Client: The target is a sortase domain-containing protein from Enterococcus.

Target sequence: MLYSQESRDFSHERFNLPVFQGANSDTLSLGVASTYYLDTEMGNGNYILAGYNVDTPSVLLSDMTDLSEGEEIDLIDAHYKYQYEVSKRGKISDYSQVVQSKENNSFLSLPKAGKKPLLTLLAFQANNMKKCDVIQCELVNVEKINK

Starting minibinder: MTEKMRKEAIEYIKFTADVALDDAGIEDKEASFRNFMEAVEEAKKARSAREIARILKENPTFREMRRRLKEKGDLDGLGRLQLMVTLTQMLAMH

Here is the predicted structure of the unmutated complex.
Amino acid sequence: MLYSQESRDFSHERFNLPVFQGANSDTLSLGVASTYYLDTEMGNGNYILAGYNVDTPSVLLSDMTDLSEGEEIDLIDAHYKYQYEVSKRGKISDYSQVVQSKENNSFLSLPKAGKKPLLTLLAFQANNMKKCDVIQCELVNVEKINK
Amino acid sequence: MTEKMRKEAIEYIKFTADVALDDAGIEDKEASFRNFMEAVEEAKKARSAREIARILKENPTFREMRRRLKEKGDLDGLGRLQLMVTLTQMLAMH
């Protein structure tokens, strides 16, 4: 589960989405998805999740751009809660900027040794795949979920 | 997914692959690009995201790019390979 809520308004949930293994038309209509590549996972490496911005409040990743630096995003699986804080924000308005410049592509890098694990959210516009909003977060805490 | 969105995703994959081939220092870019794009076309027909990832990761061009980028410690290039898998999965599903 990918979760974020505004800290000062508990009635305003930005997103609470299932995380699927693998992006496709079906999974992206229901939540966010990861890939089966580079042995990245929740709490390790640079965990990249793809989703849609459908310009509809509280739907999919439409409210992702409301996040500011320092705000919390949680990833939750059966055993752990991974708490991340937003550290970078960006907009990729041209796919050449995503792939041509190492500076512009810093969102896609694996973390260097000794750096915090990363979470990167890619919110593609549902009507324009060339436009993508990006939020990158650093892992700040892992809490075991006791049953 | 609309036909426009499919075309945009394919262009994105092609462009990303071209950059990745340069980053990895692949000498015969035309042949390698064709080899990789054949895998993309095969992967588009797959029934699962896991199978799509397998087809791409087992492709000779993809494997060689990954090997060279790992050897160079090119973390951005490795992330670009991950993006191509994600884009192909988003493109696929008929």
């Amino acid at each position: 589960m990918l979760y974020s809520q505004e800290s000062r308004d508990f009635s305003h949930e930005r997103f609470n989405l299932p995380v699927f293994q693998g992006a496709n038309s079906d999974t992206l209509s229901l939540g966010v998805a990861s890939t089966y590549y580079l042995d990245t996972e929740m709490g390790n490496g640079n965990y990249i999740l793809a989703g849609y911005n459908v310009d509809t409040p509280s739907v999919l990743l439409s409210d992702m751009t409301d996040l500011s630096e320092g705000e919390e995003i949680d990833l939750i699986d059966a055993h752990y809660k991974y708490q991340y804080e937003v550290s970078k924000r960006g907009k990729i308005s041209d796919y050449s900027q995503v792939v041509q410049s190492k500076e512009n592509n810093s969102f896609l890098s694996l973390p260097k040794a000794g750096k915090k694990p990363l979470l990167t959210l890619l919110a593609f516009q549902a009507n324009n795949m060339k436009k993508c909003d990006v939020i990158q977060c650093e892992l700040v805490n892992v809490e075991k979920i006791n049953k | 997914m609309t036909e426009k969105m499919r075309k945009e995703a394919i262009e994105y994959i092609k462009f990303t692959a071209d950059v990745a081939l340069d980053d990895a220092g692949i000498e015969d870019k035309e042949a390698s690009f064709r080899n990789f794009m054949e895998a993309v076309e095969e992967a588009k027909k797959a029934r699962s995201a896991r199978e799509i990832a397998r087809i791409l990761k087992e492709n000779p061009t993809f494997r060689e790019m990954r090997r060279r980028l790992k050897e160079k410690g090119d973390l951005d290039g490795l992330g670009r390979l991950q993006l191509m898998v994600t884009l192909t999965q988003m493109l696929a599903m008929h």

Consultant: All structures and binding changes here come from a computer model judging predicted interfaces, rather than from measurement.

Client: What does L to A at position 87, in the binder's helix 5, do?

Consultant: The starting design has no reliable placement on the target, so L87's contacts are unknown. Trimming it is predicted to be damaging, and the placement stays uncertain.

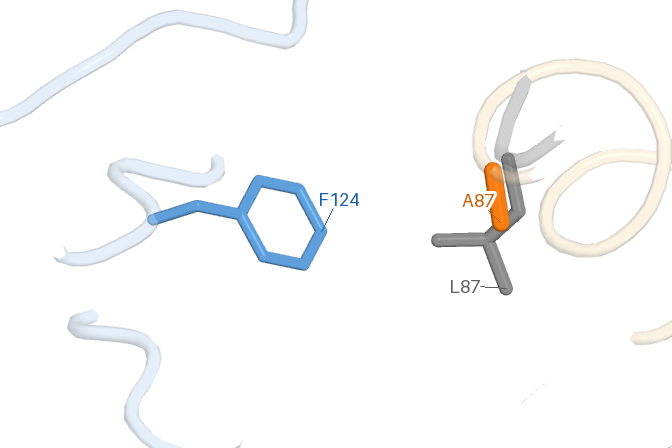
L to A at position 87 near target F124, with the old side chain gray, the new one orange and target residues blue. Throughout, dashed lines are the polar contacts of just the one model drawn; the text follows the consensus of the predictions, so the two can differ.

Client: What about E to K at position 11 and T to V at position 16, in helix 1, with L to N at position 87?

Consultant: Together they are predicted to be damaging. Neither version docks convincingly, so contacts offer no explanation.

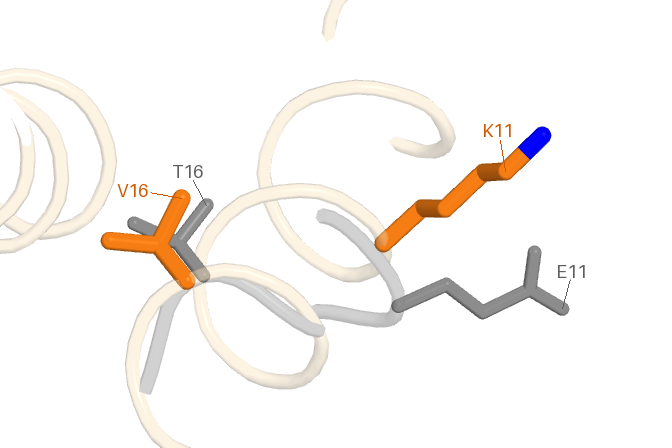
T to V at position 16 and E to K at position 11, with the old binder overlaid on the new pose and no target residue nearby.

Client: And E to R at position 8, F to H at position 15 and R to K at position 66?

Consultant: This mutant, altering helices 1 and 4, is expected to be damaging too, with no dependable pose to show why.

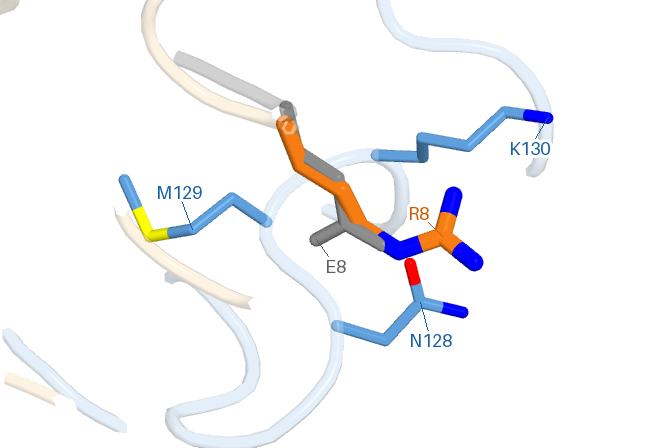
E to R at position 8, with target N128, M129 and K130.

Client: Y to F at position 12, D to L at position 76 and G to L at position 79?

Consultant: Making helices 1 and 5 more hydrophobic this way is predicted to be damaging. The interface remains unresolved.

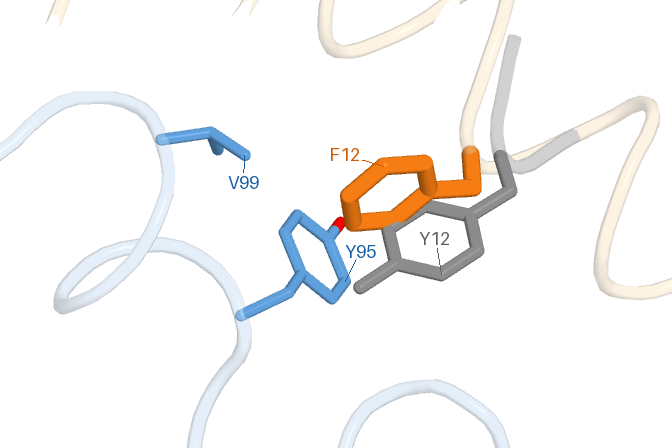
Y to F at position 12, overlaid on the new pose, with target Y95 and V99.

Client: A to V at position 53 in helix 3, D to Q at position 76 and L to F at position 87?

Consultant: The prediction is damaging, again without trustworthy contacts. The starting design remains the incumbent, the best so far.

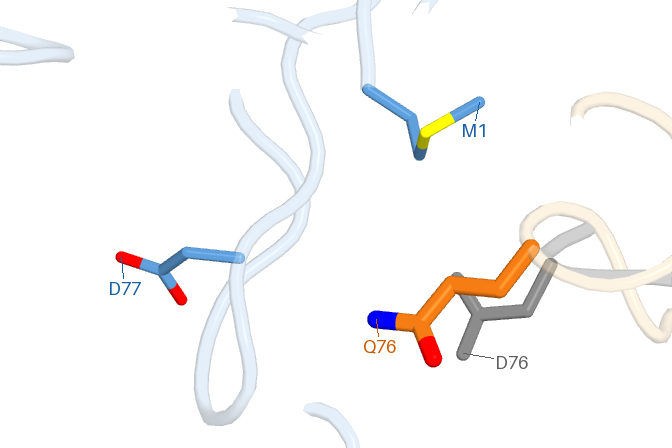
D to Q at position 76, overlaid on the new pose, with target M1 and D77.

Client: How does R to K at position 80, in helix 5, fare?

Consultant: R80's partners are unknown. The mutation is predicted to be advantageous, and this mutant becomes the incumbent. A credible pose emerges, with K80 against target V99. Both side chains are positive, and that contact alone does not explain the gain.

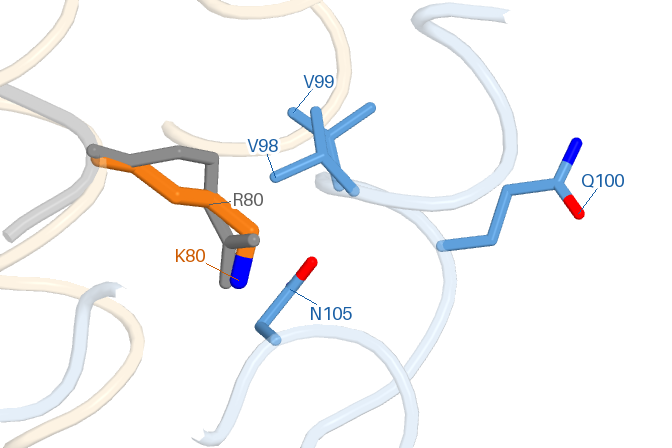
R to K at position 80, with target V98, V99, Q100 and N105.

Client: R to D at position 50, in helix 3?

Consultant: R50 rests on target Y36. Aspartate is predicted to be damaging, and the docking becomes uncertain. A short carboxylate probably covers an aromatic ring less well than arginine does.

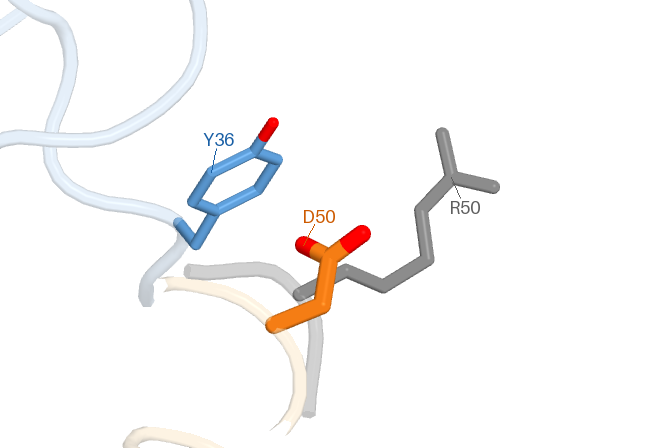
R to D at position 50, with target Y36.

Client: G to F at position 79, in helix 5?

Consultant: G79 just grazes target L108. The model rates phenylalanine highly damaging and finds no clear pose. There may be no room for a ring here.

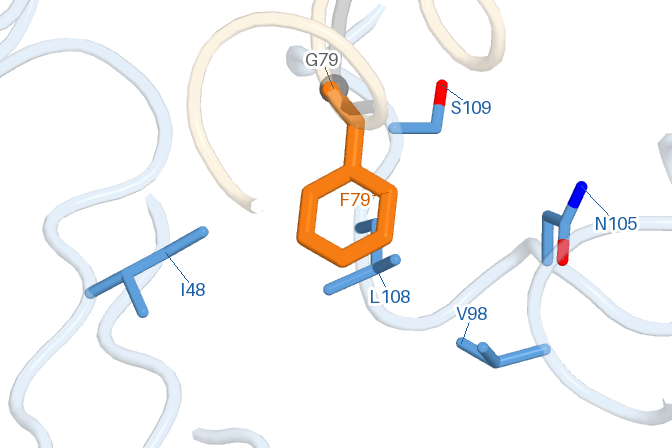
G to F at position 79, overlaid on the earlier pose, with target I48, V98 and L108.

Client: Further along that helix, Q to I at position 89?

Consultant: Q89 lies against target A23 and T35. Isoleucine is predicted to be severely damaging, leaving the placement unsettled. Its branch next to the backbone may fit this helical site poorly.

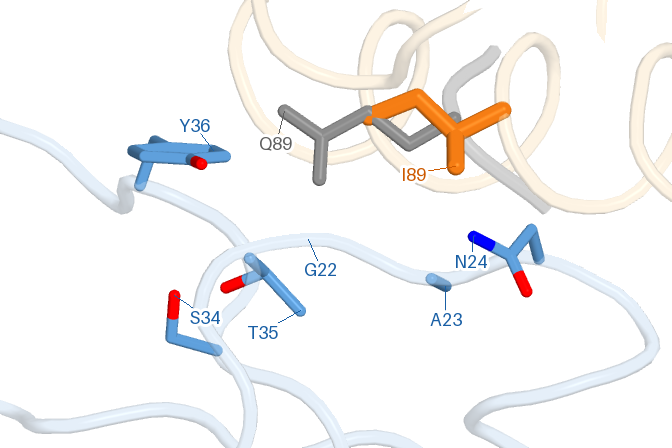
Q to I at position 89, with target A23, S34 and T35.

Client: And its neighbor, M to S at position 90?

Consultant: M90 nestles among target L28, Y52, F124 and M129. The mutation is expected to be very damaging. No reliable pose survives, plausibly because small, polar serine leaves that hydrophobic pocket unfilled.

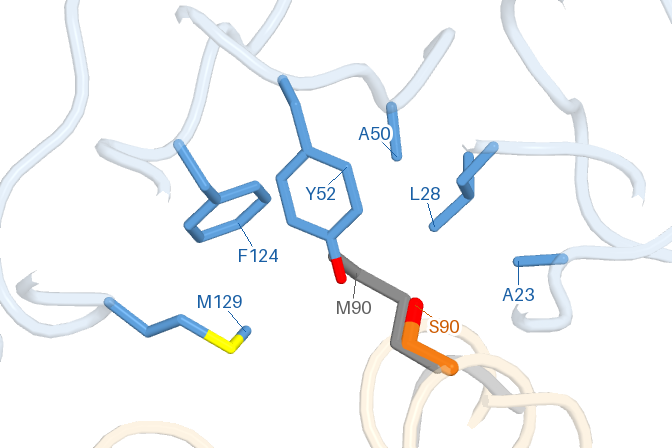
M to S at position 90, overlaid on the earlier pose, with target L28, Y52, F124 and M129.

Client: What about R to Y at position 50?

Consultant: This again replaces the arginine on target Y36. It is predicted to be tolerated, with essentially no change, so the incumbent stays. Y50 keeps that contact, though binder K4 loses its hydrogen bond to the backbone of target N127. Taken with aspartate, this suggests that a large packing surface matters more here than positive charge.

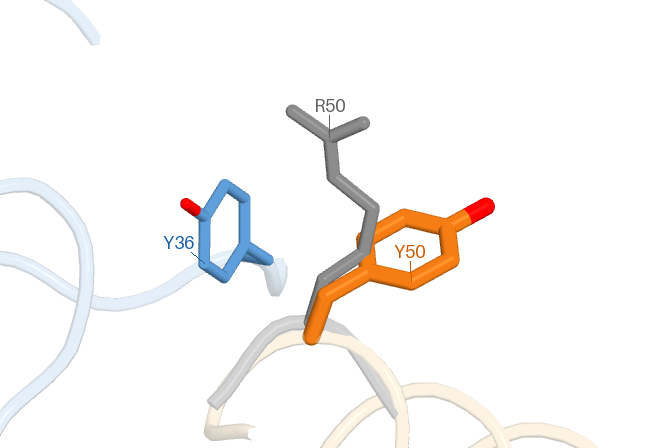
R to Y at position 50, with target Y36.

Client: A to L at position 49, also in helix 3?

Consultant: A49 sits against target G22 and Y36. Leucine is damaging in the prediction, and the pose becomes doubtful. The gap is perhaps too narrow for it.

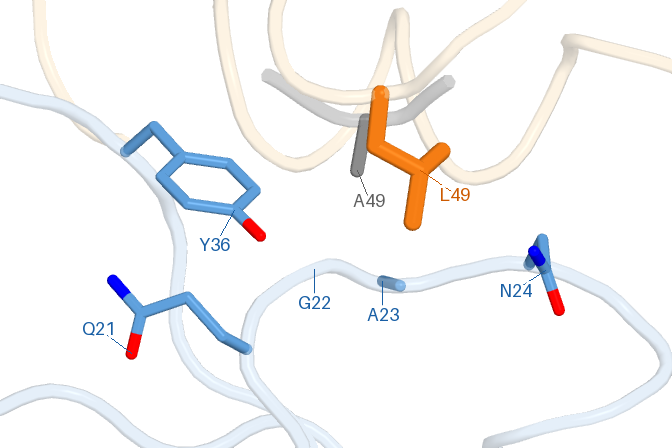
A to L at position 49, with target G22, A23 and Y36.

Client: L to R at position 83, in helix 5?

Consultant: L83 meets target L108. Arginine is predicted to be strongly damaging, with no convincing arrangement left. Burying a charge against a hydrophobic surface is the likely cost.

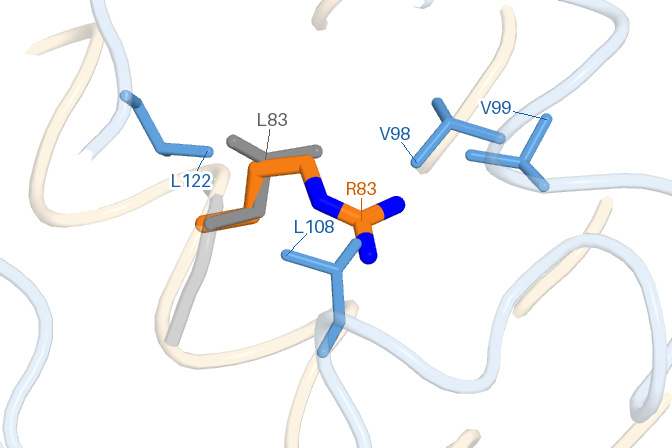
L to R at position 83, overlaid on the earlier pose, with target V98, L108 and L122.

Client: Y to N at position 12, in helix 1?

Consultant: Y12 leans on target Y95 and V98. Asparagine is predicted to be highly advantageous, giving a new incumbent. N12 still touches target Y95 and hydrogen-bonds to the backbone of target M129. Elsewhere, binder E8 reaches target N128, binder T16 hydrogen-bonds to target Y95, and binder D23 forms a salt bridge with target K102. The smaller, polar side chain may let the whole helix settle better.

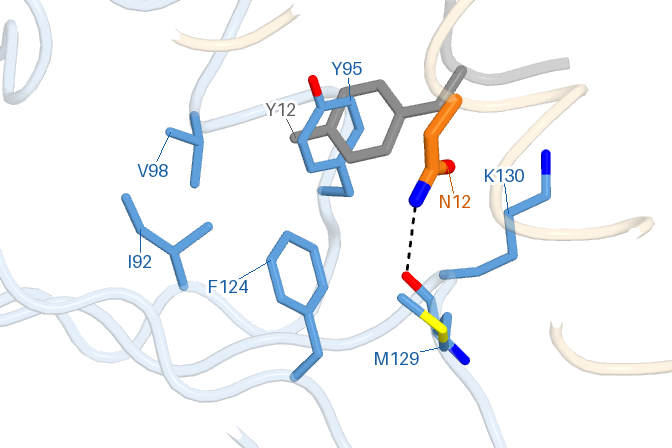
Y to N at position 12, with target Y95, V98, M129 and K130.

Client: E to W at position 8, F to Y at position 62 and K to Q at position 80?

Consultant: E8 contacts target N128, M129 and K130, hydrogen-bonding to the M129 backbone. F62, in helix 4, touches target Y37, while K80 touches target V99 near the like-charged target K102. The combination is predicted to be severely damaging and has no dependable pose. Bulky tryptophan might disrupt the fit against that loop, but no mutation can be singled out.

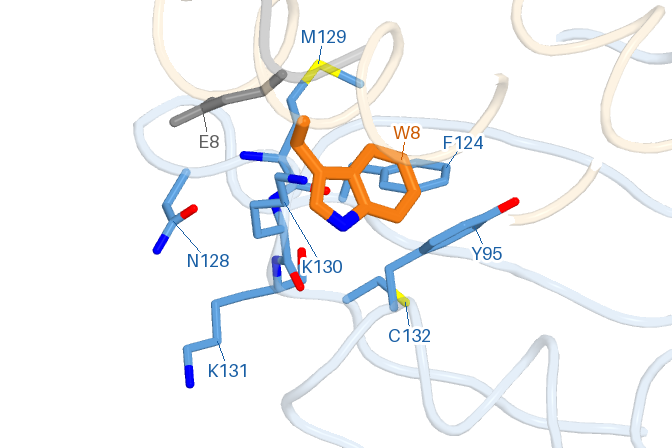
E to W at position 8, overlaid on the earlier pose, with target N128, M129 and K130.

Client: R to Y at position 66, Q to S at position 82 and Q to L at position 89?

Consultant: In helix 4, R66 only brushes target Y37 and D39. In helix 5, Q82 contacts target T35, Y37 and I48, and Q89 contacts target A23. This mutant is predicted to be strongly advantageous, and all three mutations enter the incumbent.

Y66 now lies against target Y37 and L38. S82 merely skims target T40, N46 and I48, as L89 does target A33. Binder L83 gains packing with target I48, binder T86 a hydrogen bond to that residue's backbone, and binder M90 packing with target A50. Binder E8, A49 and M90 lose contact with target N128, G22 and L28, respectively.

A smaller residue at 82 may let helix 5 approach the target's strand, and leucine suits a helix better than isoleucine, but the credit cannot be divided.

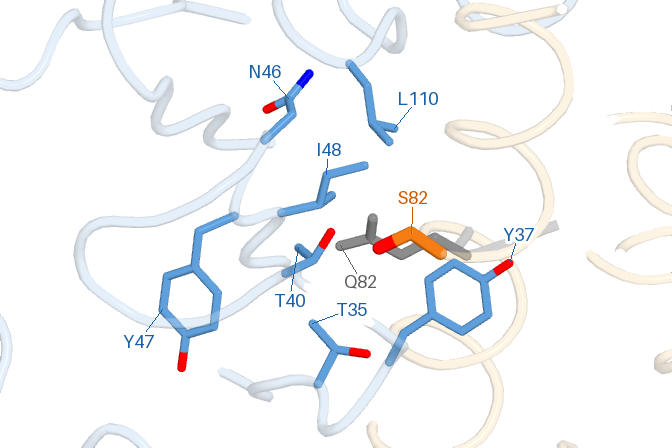
Q to S at position 82, with target T35, Y37, T40, N46 and I48.

Client: F to P at position 62, L to R at position 75 and K to R at position 80?

Consultant: F62 touches target Y37, and K80 target V99. L75, in helix 5, contacts target L110 and K112, with a backbone-to-backbone hydrogen bond to L110. The set is predicted to be tolerated, roughly level with the incumbent, which stays.

P62 has no steady partner. R75 retains leucine's contacts and adds hydrogen bonds to target S109 and the L110 backbone, but sits near the positive target K112. R80 adds hydrogen bonds to the backbones of target V99 and S101. Among other shifts, the salt bridge to target K102 and the hydrogen bond to target I48 disappear. Gains and losses seem to cancel.

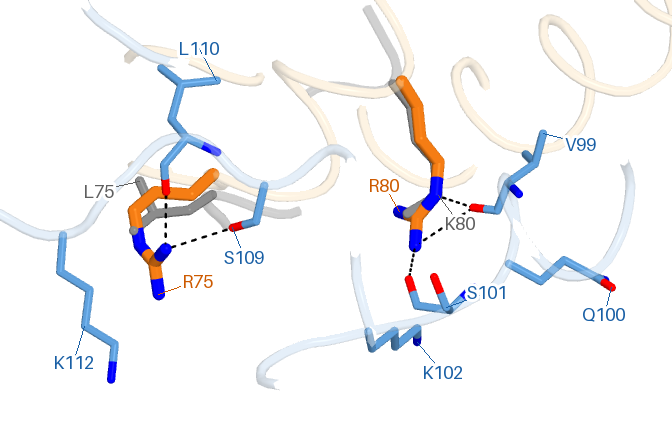
L to R at position 75 and K to R at position 80, with target V99, S101, S109, L110 and K112.

Client: Which design comes out best overall?

Consultant: The incumbent carrying N12, Y66, K80, S82 and L89. Its interface is confidently modelled, and its mutations together are predicted to be highly advantageous over the start.

Final sequence: MTEKMRKEAIENIKFTADVALDDAGIEDKEASFRNFMEAVEEAKKARSAREIARILKENPTFREMYRRLKEKGDLDGLGKLSLMVTLTLMLAMH

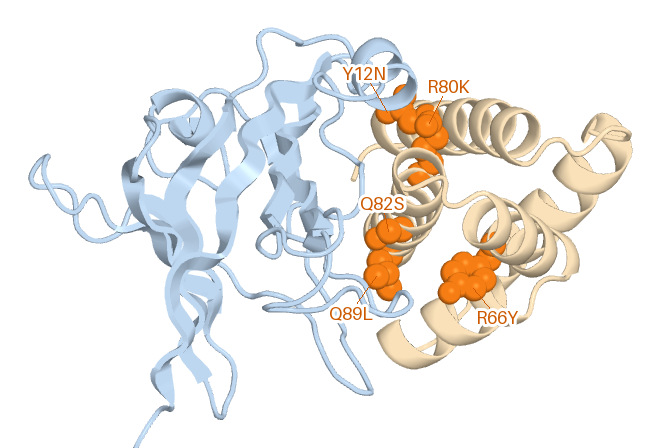
The final complex, with the target pale blue, the binder pale orange and side chains that differ from the start as orange spheres.

Client: What does this target want from a binder?

Consultant: The predictions favor a hydrophobic face on helix 5: L83 against target I48, Y95 and L108, L87 against target Y95 and F124, and M90 against target A50, Y52 and F124. Binder L75 and T86 add hydrogen bonds to the target's backbone.

On helix 1, they favor compact, polar N12, bonding to target M129 and K130, supported by T16 on target Y95 and acidic D23 on target K102. Binder F15 and V19 cover target V99, as does K80. Aromatic F62 and Y66 cover target Y37, though Y66's benefit is seen only alongside S82 and L89.

They disfavor bulky replacements at binder positions 49 and 79, aspartate at 50, arginine at 83, isoleucine at 89, and shrinking the hydrophobic side chains at 87 and 90.